# Side chains at the interface: a minibinder for an archaeal nucleotidyl transferase domain protein

The target is an archaeal protein containing a polymerase nucleotidyl transferase domain, and the sequence here may be just one domain of it. Its binding site spans helices, strands and loops, mixing hydrophobic side chains with polar and charged ones.

Target sequence: MPAILNLSLIKNKLKNLFSDKKVIDIILFGSAIKGKLIPGDVDIAAILYEKPSKEFLEKINSIKGFHISVITAKEFFINSPSIIHTLIREGYSLKNKKFISENFRFSNKVMYNYVLTSLSPSNKVRLVNILRGKRGEKGIVESNNGKWVANQVFISPLNSEKIFDELFDNFKVNFNKKDVLIH

The binder has 69 residues and meets the target with two helices.

Starting sequence: MSLEELLRRSFAGLRNELKALLDRADREYRENPGMTEEQYRQKKHRAADLIWNGLWRVADLIEELKRQQ

Modelled complex:
Amino acid sequence: MPAILNLSLIKNKLKNLFSDKKVIDIILFGSAIKGKLIPGDVDIAAILYEKPSKEFLEKINSIKGFHISVITAKEFFINSPSIIHTLIREGYSLKNKKFISENFRFSNKVMYNYVLTSLSPSNKVRLVNILRGKRGEKGIVESNNGKWVANQVFISPLNSEKIFDELFDNFKVNFNKKDVLIH
Amino acid sequence: MSLEELLRRSFAGLRNELKALLDRADREYRENPGMTEEQYRQKKHRAADLIWNGLWRVADLIEELKRQQ
């Protein structure tokens, strides 16, 4: 939370926007979130269930002290305008009381599915020993907090992806990656 | 990793689920003469709300989607 920002005052000034049933959330960003107060308006993005009506646009134009961008949930996730990059990097949710960026790596993993058919018998053994371990030693999948889900399929945290990509490239292994949501 | 790649990969599951829910609502409205326009909008609003809240509580979203199957 920004040290000098008075969130209670901001929420009170935006009370009529928060109470609007078409509003999902309000995201604070820009100079206010970076700890500077600059003469001019506080930047927010209103996240909506559907495209704003003319009446809604007139309501937000009457709210003083804010520069209000309007984004539908569909636009946020599916056909993201450039402002979404800024919101992901620095946006603070007034509804959820945390930065958007704090949530993106919690459940995102990479699922690897690979095949051994391109490898010599000796390279198959070497690769399997590296991935699964040998002689009671952990392989690199478990050592990097990965989880086996099938014989040639495992899930890895995003922060270990480079290790596996490089290993598979070095052994010239055919593989596929898929981003997955898991708990 | 670039911001564009981070967005694509971090959002993939949430994007796919929202798209599936919205496409289902569109299909149901098109094919069900008993569904009112208000019911259709409310289905889309619940989908948006579910996925937006899921952004902040991904474990809860996974449980809810499993329950809806």
């Amino acid at each position: 939370m920004p040290a000098i920002l008075n969130l209670s005052l901001i929420k009170n000034k935006l009370k009529n926007l928060f109470s609007d049933k078409k509003v999902i959330d309000i995201i604070l960003f820009g100079s206010a979130i970076k700890g500077k107060l600059i003469p001019g308006d506080v930047d927010i993005a209103a996240i909506l269930y559907e495209k704003p009506s003319k009446e809604f646009l007139e309501k937000i134009n009457s709210i003083k002290g804010f520069h209000i961008s309007v984004i539908t949930a569909k636009e946020f996730f599916i056909n993201s305008p450039s402002i979404i990059h800024t919101l992901i990097r620095e946006g603070y949710s007034l509804k959820n009381k945390k930065f958007i960026s704090e949530n993106f790596r919690f459940s995102n993993k990479v699922m690897y599915n690979y095949v051994l058919t391109s490898l010599s018998p000796s390279n198959k053994v070497r690769l399997v020993n590296i991935l699964r371990g040998k002689r009671g030693e952990k392989g690199i999948v478990e050592s990097n907090n990965g989880k086996w889900v099938a014989n040639q399929v495992f899930i890895s945290p995003l922060n270990s992806e480079k290790i596996f990509d490089e290993l598979f490239d070095n052994f010239k292994v055919n593989f596929n990656k898929k981003d997955v949501l898991i708990h | 990793m670039s911001l564009e790649e981070l967005l694509r990969r971090s959002f993939a599951g949430l994007r796919n689920e929202l798209k599936a829910l919205l496409d289902r609502a569109d299909r149901e409205y098109r094919e069900n003469p008993g569904m009112t326009e208000e019911q259709y909008r409310q289905k889309k609003h619940r989908a948006a709300d579910l996925i937006w809240n899921g952004l902040w509580r991904v474990a809860d979203l996974i449980e809810e989607l499993k329950r809806q199957q």

Every structure here is computed, and every verdict on binding comes from assessing those models, with nothing measured. Each candidate is compared with the reference, the best design so far.

## 1. Leu55→Tyr

Binder Leu55, on the second helix, only grazes target Phe76, Phe77, Asn103 and Phe104. What does a larger, aromatic tyrosine do here?

The change is predicted to be harmful, and leucine stays. Tyrosine does settle against target Asn103 and Phe104, but its bulk or its hydroxyl may be awkward to accommodate.

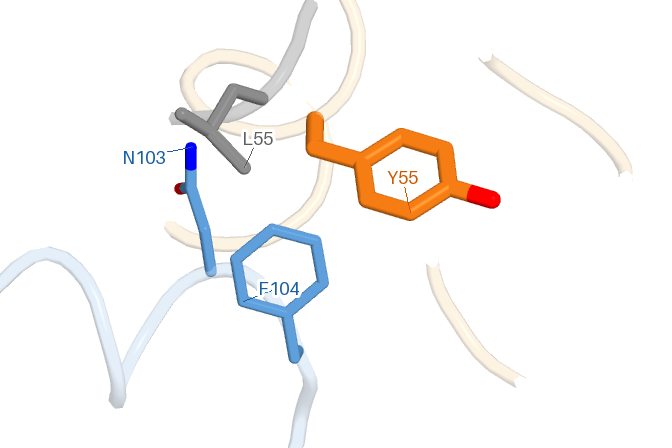
Leu55→Tyr beside target Asn103 and Phe104, with the old side chain gray, the new one orange and target residues blue. Each close-up shows one of several predicted models, with close polar atoms joined by dashes; the text goes by what most predictions agree on, which may be fewer bonds.

## 2. Leu22→Asp

On the first helix, binder Leu22 rests against target Lys74. How does aspartate, opposite in charge to that lysine, compare?

The prediction is that it does harm. A salt bridge to Lys74 forms, but an exposed ion pair may not repay the loss of nonpolar contact, and aspartate is a poor helix former.

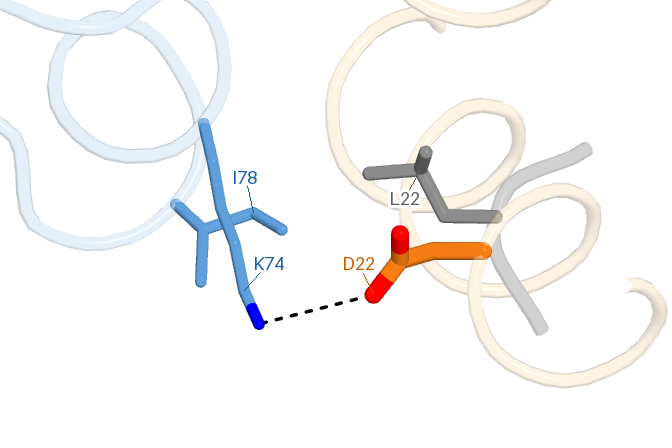
Leu22→Asp with target Lys74 and Ile78.

## 3. Leu3→Gln

Near the start of the first helix, binder Leu3 touches target His85. What happens when polar glutamine takes its place?

This is predicted to be harmless, with no gain, so the reference stands. The binder shifts and Gln3 meets target His183, suggesting that the original contact is dispensable.

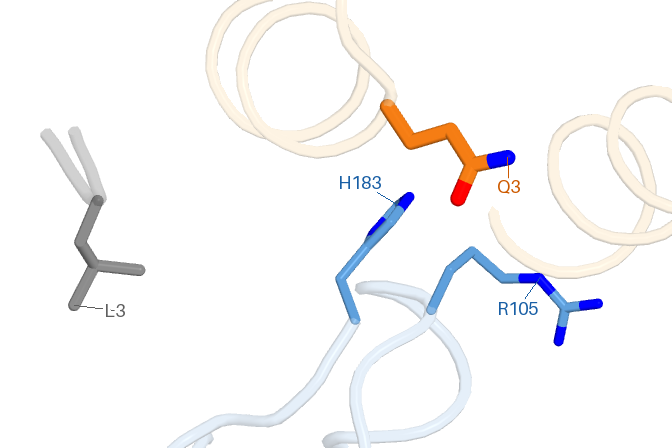
Leu3→Gln with target Arg105 and His183, the old binder overlaid on the new pose.

## 4. Phe11→Tyr

Binder Phe11 reaches from the first helix into a cluster of target Phe76, Phe77, Ile88 and Phe104. Does adding a hydroxyl matter?

Predicted binding hardly moves, and phenylalanine stays. Tyrosine keeps Phe77 and Ile88 while losing Phe76 and Phe104, so the exact fit of the ring seems unimportant.

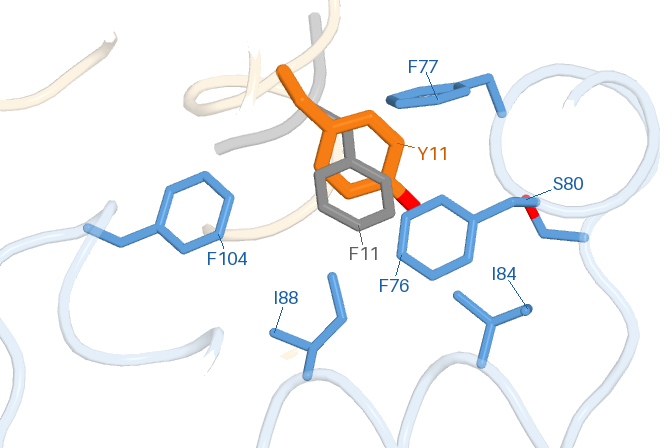
Phe11→Tyr among target Phe76, Phe77, Ile88 and Phe104.

## 5. Phe11→Asn

And if the binder's ring in that same hydrophobic cluster gives way to a small, polar asparagine?

The change is predicted to be harmless, though it is not kept. Asn11 only skims the cluster, and the contacts do not explain why so much packing can go at no apparent cost.

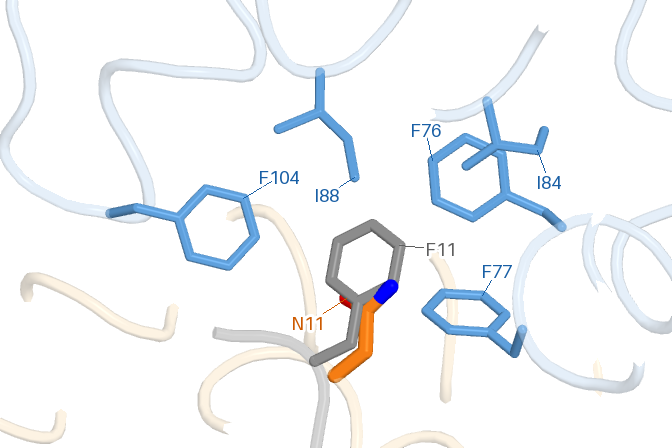
Phe11→Asn among target Phe76, Phe77, Ile88 and Phe104.

## 6. Leu6→Ile and Val58→His

Binder Leu6, on the first helix, has no lasting partner, and Val58, on the second, just brushes target Leu181. What comes of making them isoleucine and histidine, respectively?

Together the changes are predicted to be helpful, and both enter the reference. Ile6 lightly touches target Phe104 and His183, while His58 holds no consistent contact. Elsewhere, binder Leu3 gains target Leu181 and binder Leu7 gains target Phe104. The first helix may sit better, but neither change can be credited alone.

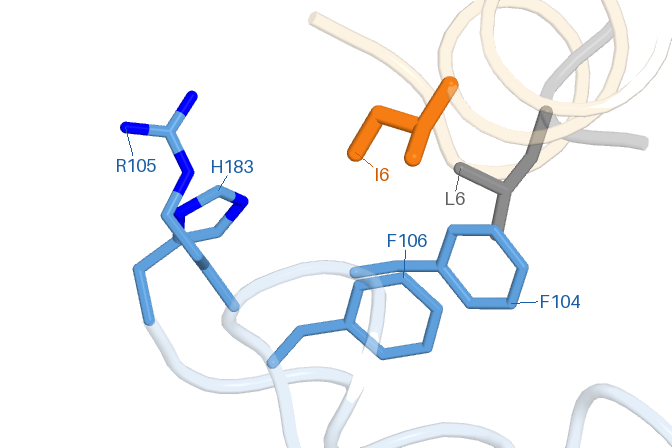
Leu6→Ile with target Phe104, Arg105, Phe106 and His183.

## 7. Leu22→Lys

Return to binder Leu22, lying against target Lys74. How does lysine, with its long carbon chain and positive tip, fare?

It is predicted to be very harmful. Lys22 finds no stable partner, and the newly gained contacts of binder Leu3 and Leu7 disappear. Both charges fall short of leucine, which suggests that nonpolar packing matters here, with repulsion from Lys74 probably adding to lysine's penalty.

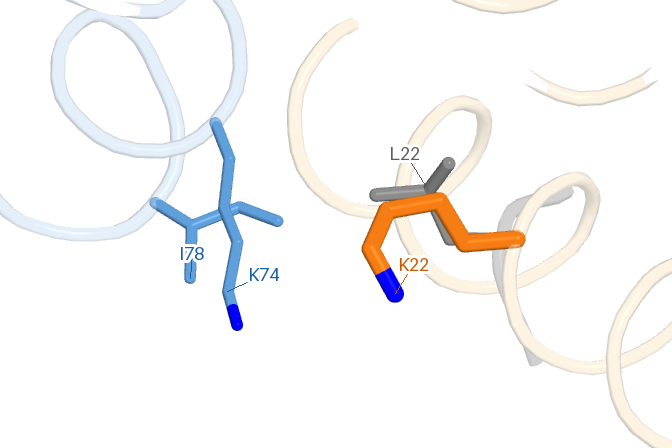
Leu22→Lys with target Lys74 and Ile78.

## 8. Leu7→Glu

Binder Leu7, on the first helix, lies against target Ile88 and Phe104. What does a charged glutamate do among these nonpolar neighbors?

The predicted effect is neutral, leaving the reference as it is. Glu7 loses Phe104 but still touches Ile88, perhaps using its carbon stem while the charge stays in water.

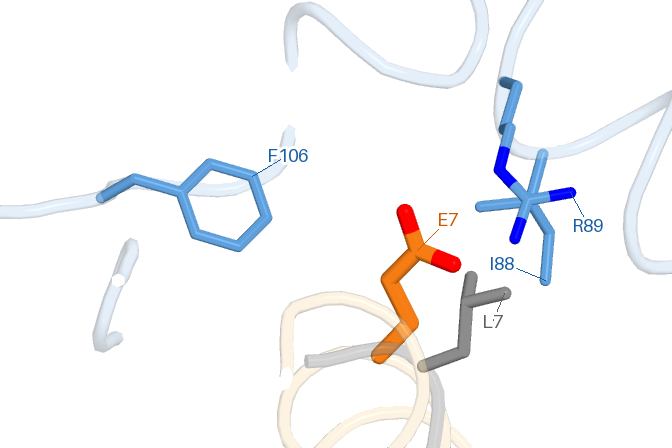
Leu7→Glu with target Ile88, Arg89 and Phe106, the old binder overlaid on the new pose.

## 9. Leu3→Glu

In the reference, binder Leu3 leans on target Leu181. Does glutamate make a difference here?

This candidate is predicted to bind about as well, and it is set aside. Glu3 keeps Leu181 and forms a salt bridge with target Arg89, while binder Ile62 picks up target Arg105. The bridge may only repay the cost of drawing its charges out of water.

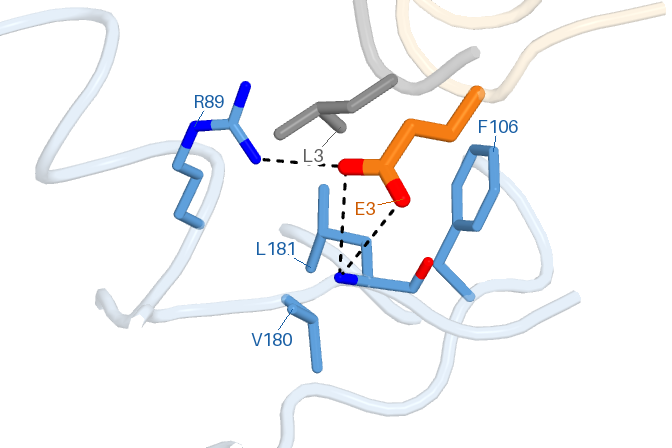
Leu3→Glu with target Arg89, Phe106, Val180 and Leu181.

## 10. Ala59→Leu

Binder Ala59, on the second helix, makes no regular contact with the target. What follows from lengthening it to leucine?

A helpful effect is predicted, and Leu59 joins the reference. It reaches target Ile100, and binder Asp60 and Glu63 form salt bridges with target Lys98, although binder Leu3, Leu7 and Ser10 lose contacts. Leucine probably fills a hydrophobic gap and seats this part of the helix more closely.

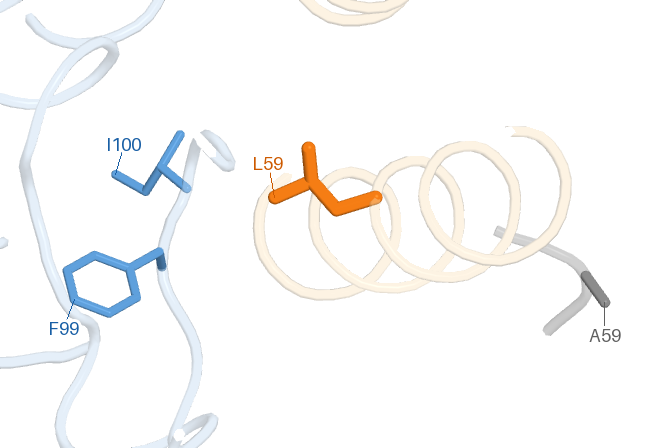
Ala59→Leu with target Phe99 and Ile100, the old binder overlaid on the new pose.

## 11. Arg15→Asp

Binder Arg15 stretches from the first helix across target Phe77 and Ile78. Neither is charged, so what should we expect from aspartate?

The predicted harm is large. Asp15 keeps Phe77 but loses Ile78. Arginine's long stem and flat end likely cover this hydrophobic patch in a way that a short, strongly hydrated carboxylate cannot.

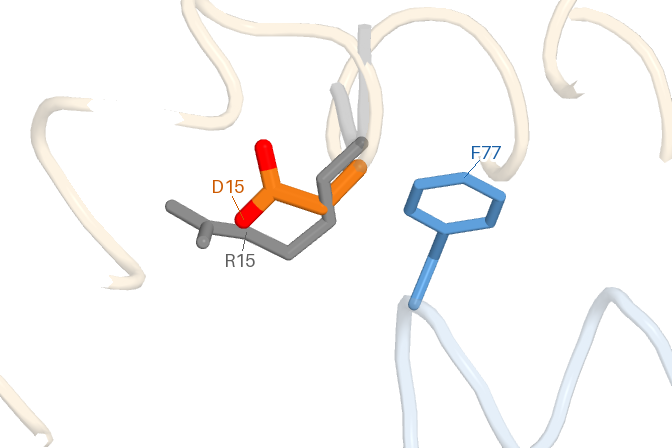
Arg15→Asp with target Phe77, the old binder overlaid on the new pose.

## 12. Leu59→Tyr

Binder Leu59 now sits against target Ile100. What if it grows again, to tyrosine?

That step is predicted to be harmful, so leucine remains. Tyr59 leaves Ile100 for target Arg105, and binder Glu63 loses its bridge to target Lys98. Added contacts on the first helix do not compensate. Alanine seems too short for this spot and tyrosine too bulky.

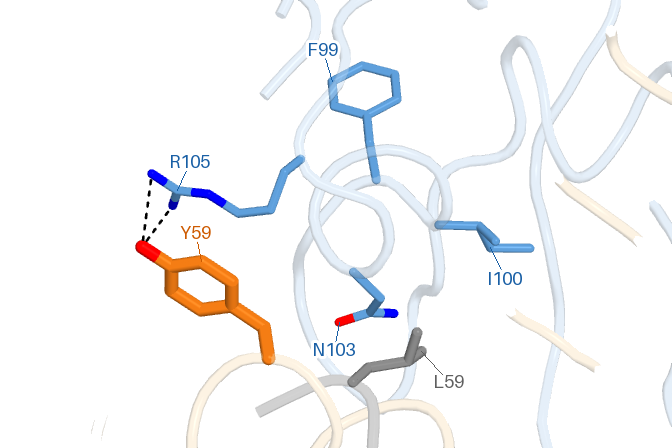
Leu59→Tyr with target Phe99, Ile100, Asn103 and Arg105.

## 13. Arg15→Trp and Ile51→Tyr

Binder Arg15 covers target Phe77 and Ile78, and binder Ile51 meets Phe77 from the second helix. How does the patch receive tryptophan and tyrosine together?

The pair is predicted to be severely harmful. The binder can no longer be placed reliably, so there are no new contacts to interpret. The large rings may crowd Phe77, but their separate effects are unknown.

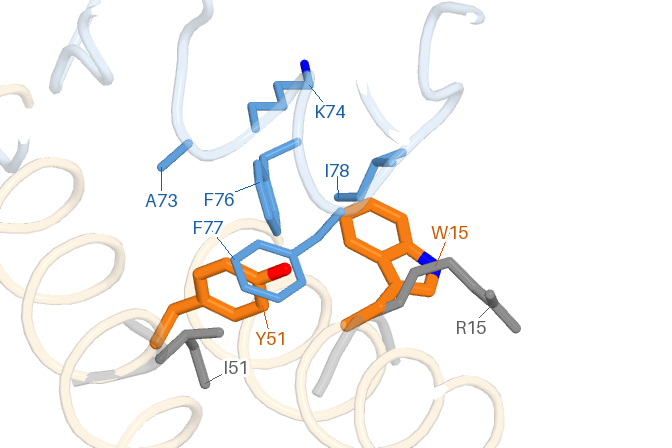
Arg15→Trp and Ile51→Tyr, laid onto the reference pose, near target Lys74, Phe76, Phe77 and Ile78.

## 14. Leu7→Phe

In the current reference, binder Leu7 has no persistent partner. What does phenylalanine do in its place?

It is predicted to be helpful and is carried forward. Phe7 nestles against target Ile88, Phe104 and Phe106. Binder Glu4 also gains contact with Phe106 and hydrogen bonds to target Ser107, including its backbone. The broad ring plausibly spans a hydrophobic surface that leucine and glutamate cover only partly at best.

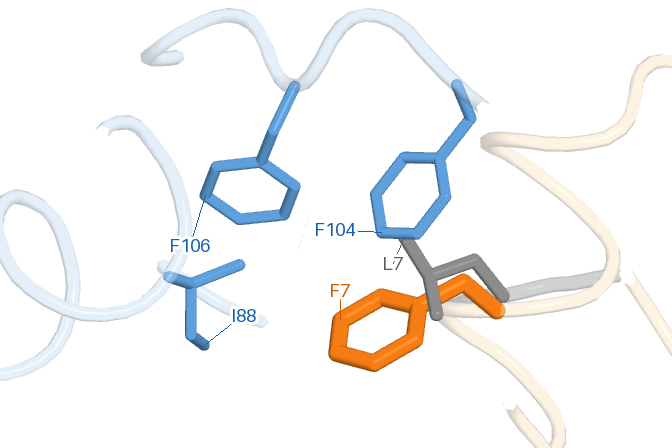
Leu7→Phe with target Ile88, Phe104 and Phe106, the old binder overlaid on the new pose.

## 15. Trp56→Phe

On the second helix, binder Trp56 lies over target Ser93, Asn96, Lys98 and Ile100. How does the smaller ring of phenylalanine compare?

The swap is predicted to be harmless, and the reference keeps tryptophan. Phe56 touches the same residues, so a single ring appears sufficient. Binder Glu4 loses its new contacts, hinting that they contribute little.

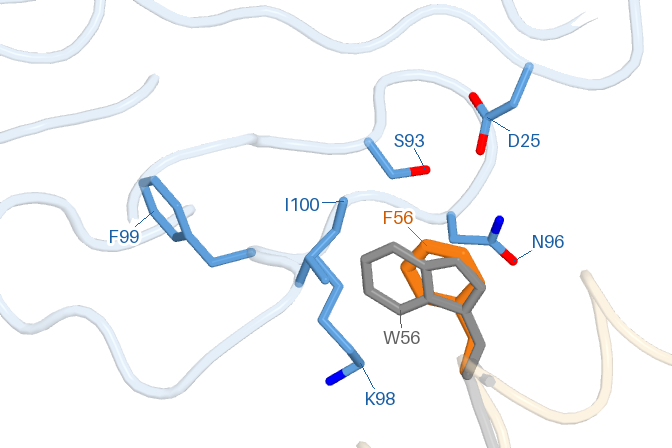
Trp56→Phe with target Ser93, Asn96, Lys98 and Ile100.

## 16. Arg8→Ile

Binder Arg8, on the first helix, touches target Phe106 and Ile182, hydrogen bonds to the target backbone at Ser107 and Leu181, and sits near positive target Lys109. Where does isoleucine leave the balance?

No real difference is predicted, and arginine stays. Ile8 retains only Phe106, binder Glu4 loses its hydrogen bonds, and binder Ile62 gains target Phe104. That gain and relief from charge repulsion may offset the losses.

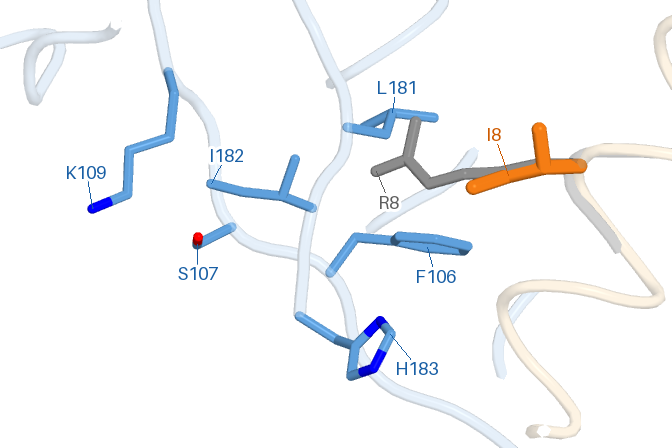
Arg8→Ile with target Phe106, Ser107, Lys109, Leu181 and Ile182.

## What the target asks of a binder

The best design is candidate 14, carrying Leu6→Ile, Leu7→Phe, Val58→His and Ala59→Leu. It is predicted to be far better than the start, with a confidently modelled interface.

Final sequence: MSLEEIFRRSFAGLRNELKALLDRADREYRENPGMTEEQYRQKKHRAADLIWNGLWRHLDLIEELKRQQ

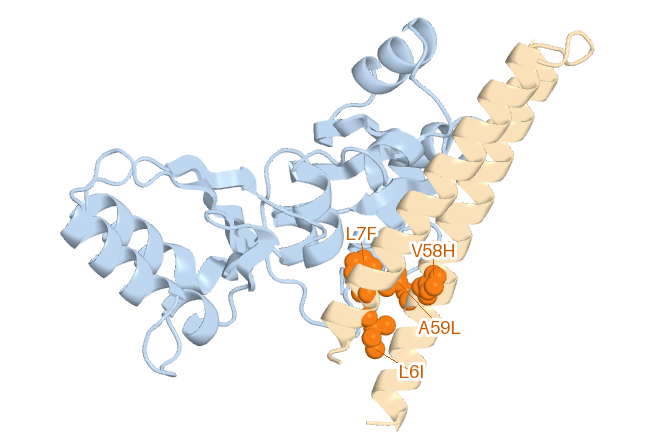
The final complex, with the target pale blue, the binder pale orange and side chains that differ from the start as orange spheres.

The predictions favor nonpolar contact from side chains of suitable size: phenylalanine at binder position 7 against target Ile88, Phe104 and Phe106, leucine at 59 against target Ile100, and leucine at 22 along target Lys74. They also favor a long arginine at 15 over target Phe77 and Ile78. Binder Ile6 and His58 are supported only as a pair.

Binder Trp52 lies among target Ile24, Ile27, Ile47, Phe76 and Phe77, while binder Arg41, His45 and Asp49 make polar contacts around target Tyr49 and Glu50. These look important but are untested. Binder positions 3, 8, 11 and 56 tolerate the substitutions tried.

The predictions disfavor either charge at binder position 22, aspartate at 15, tyrosine at 55 or 59, and large rings at 15 and 51 together. On this surface, they reward a well-fitted hydrophobic side chain more than an added salt bridge alone.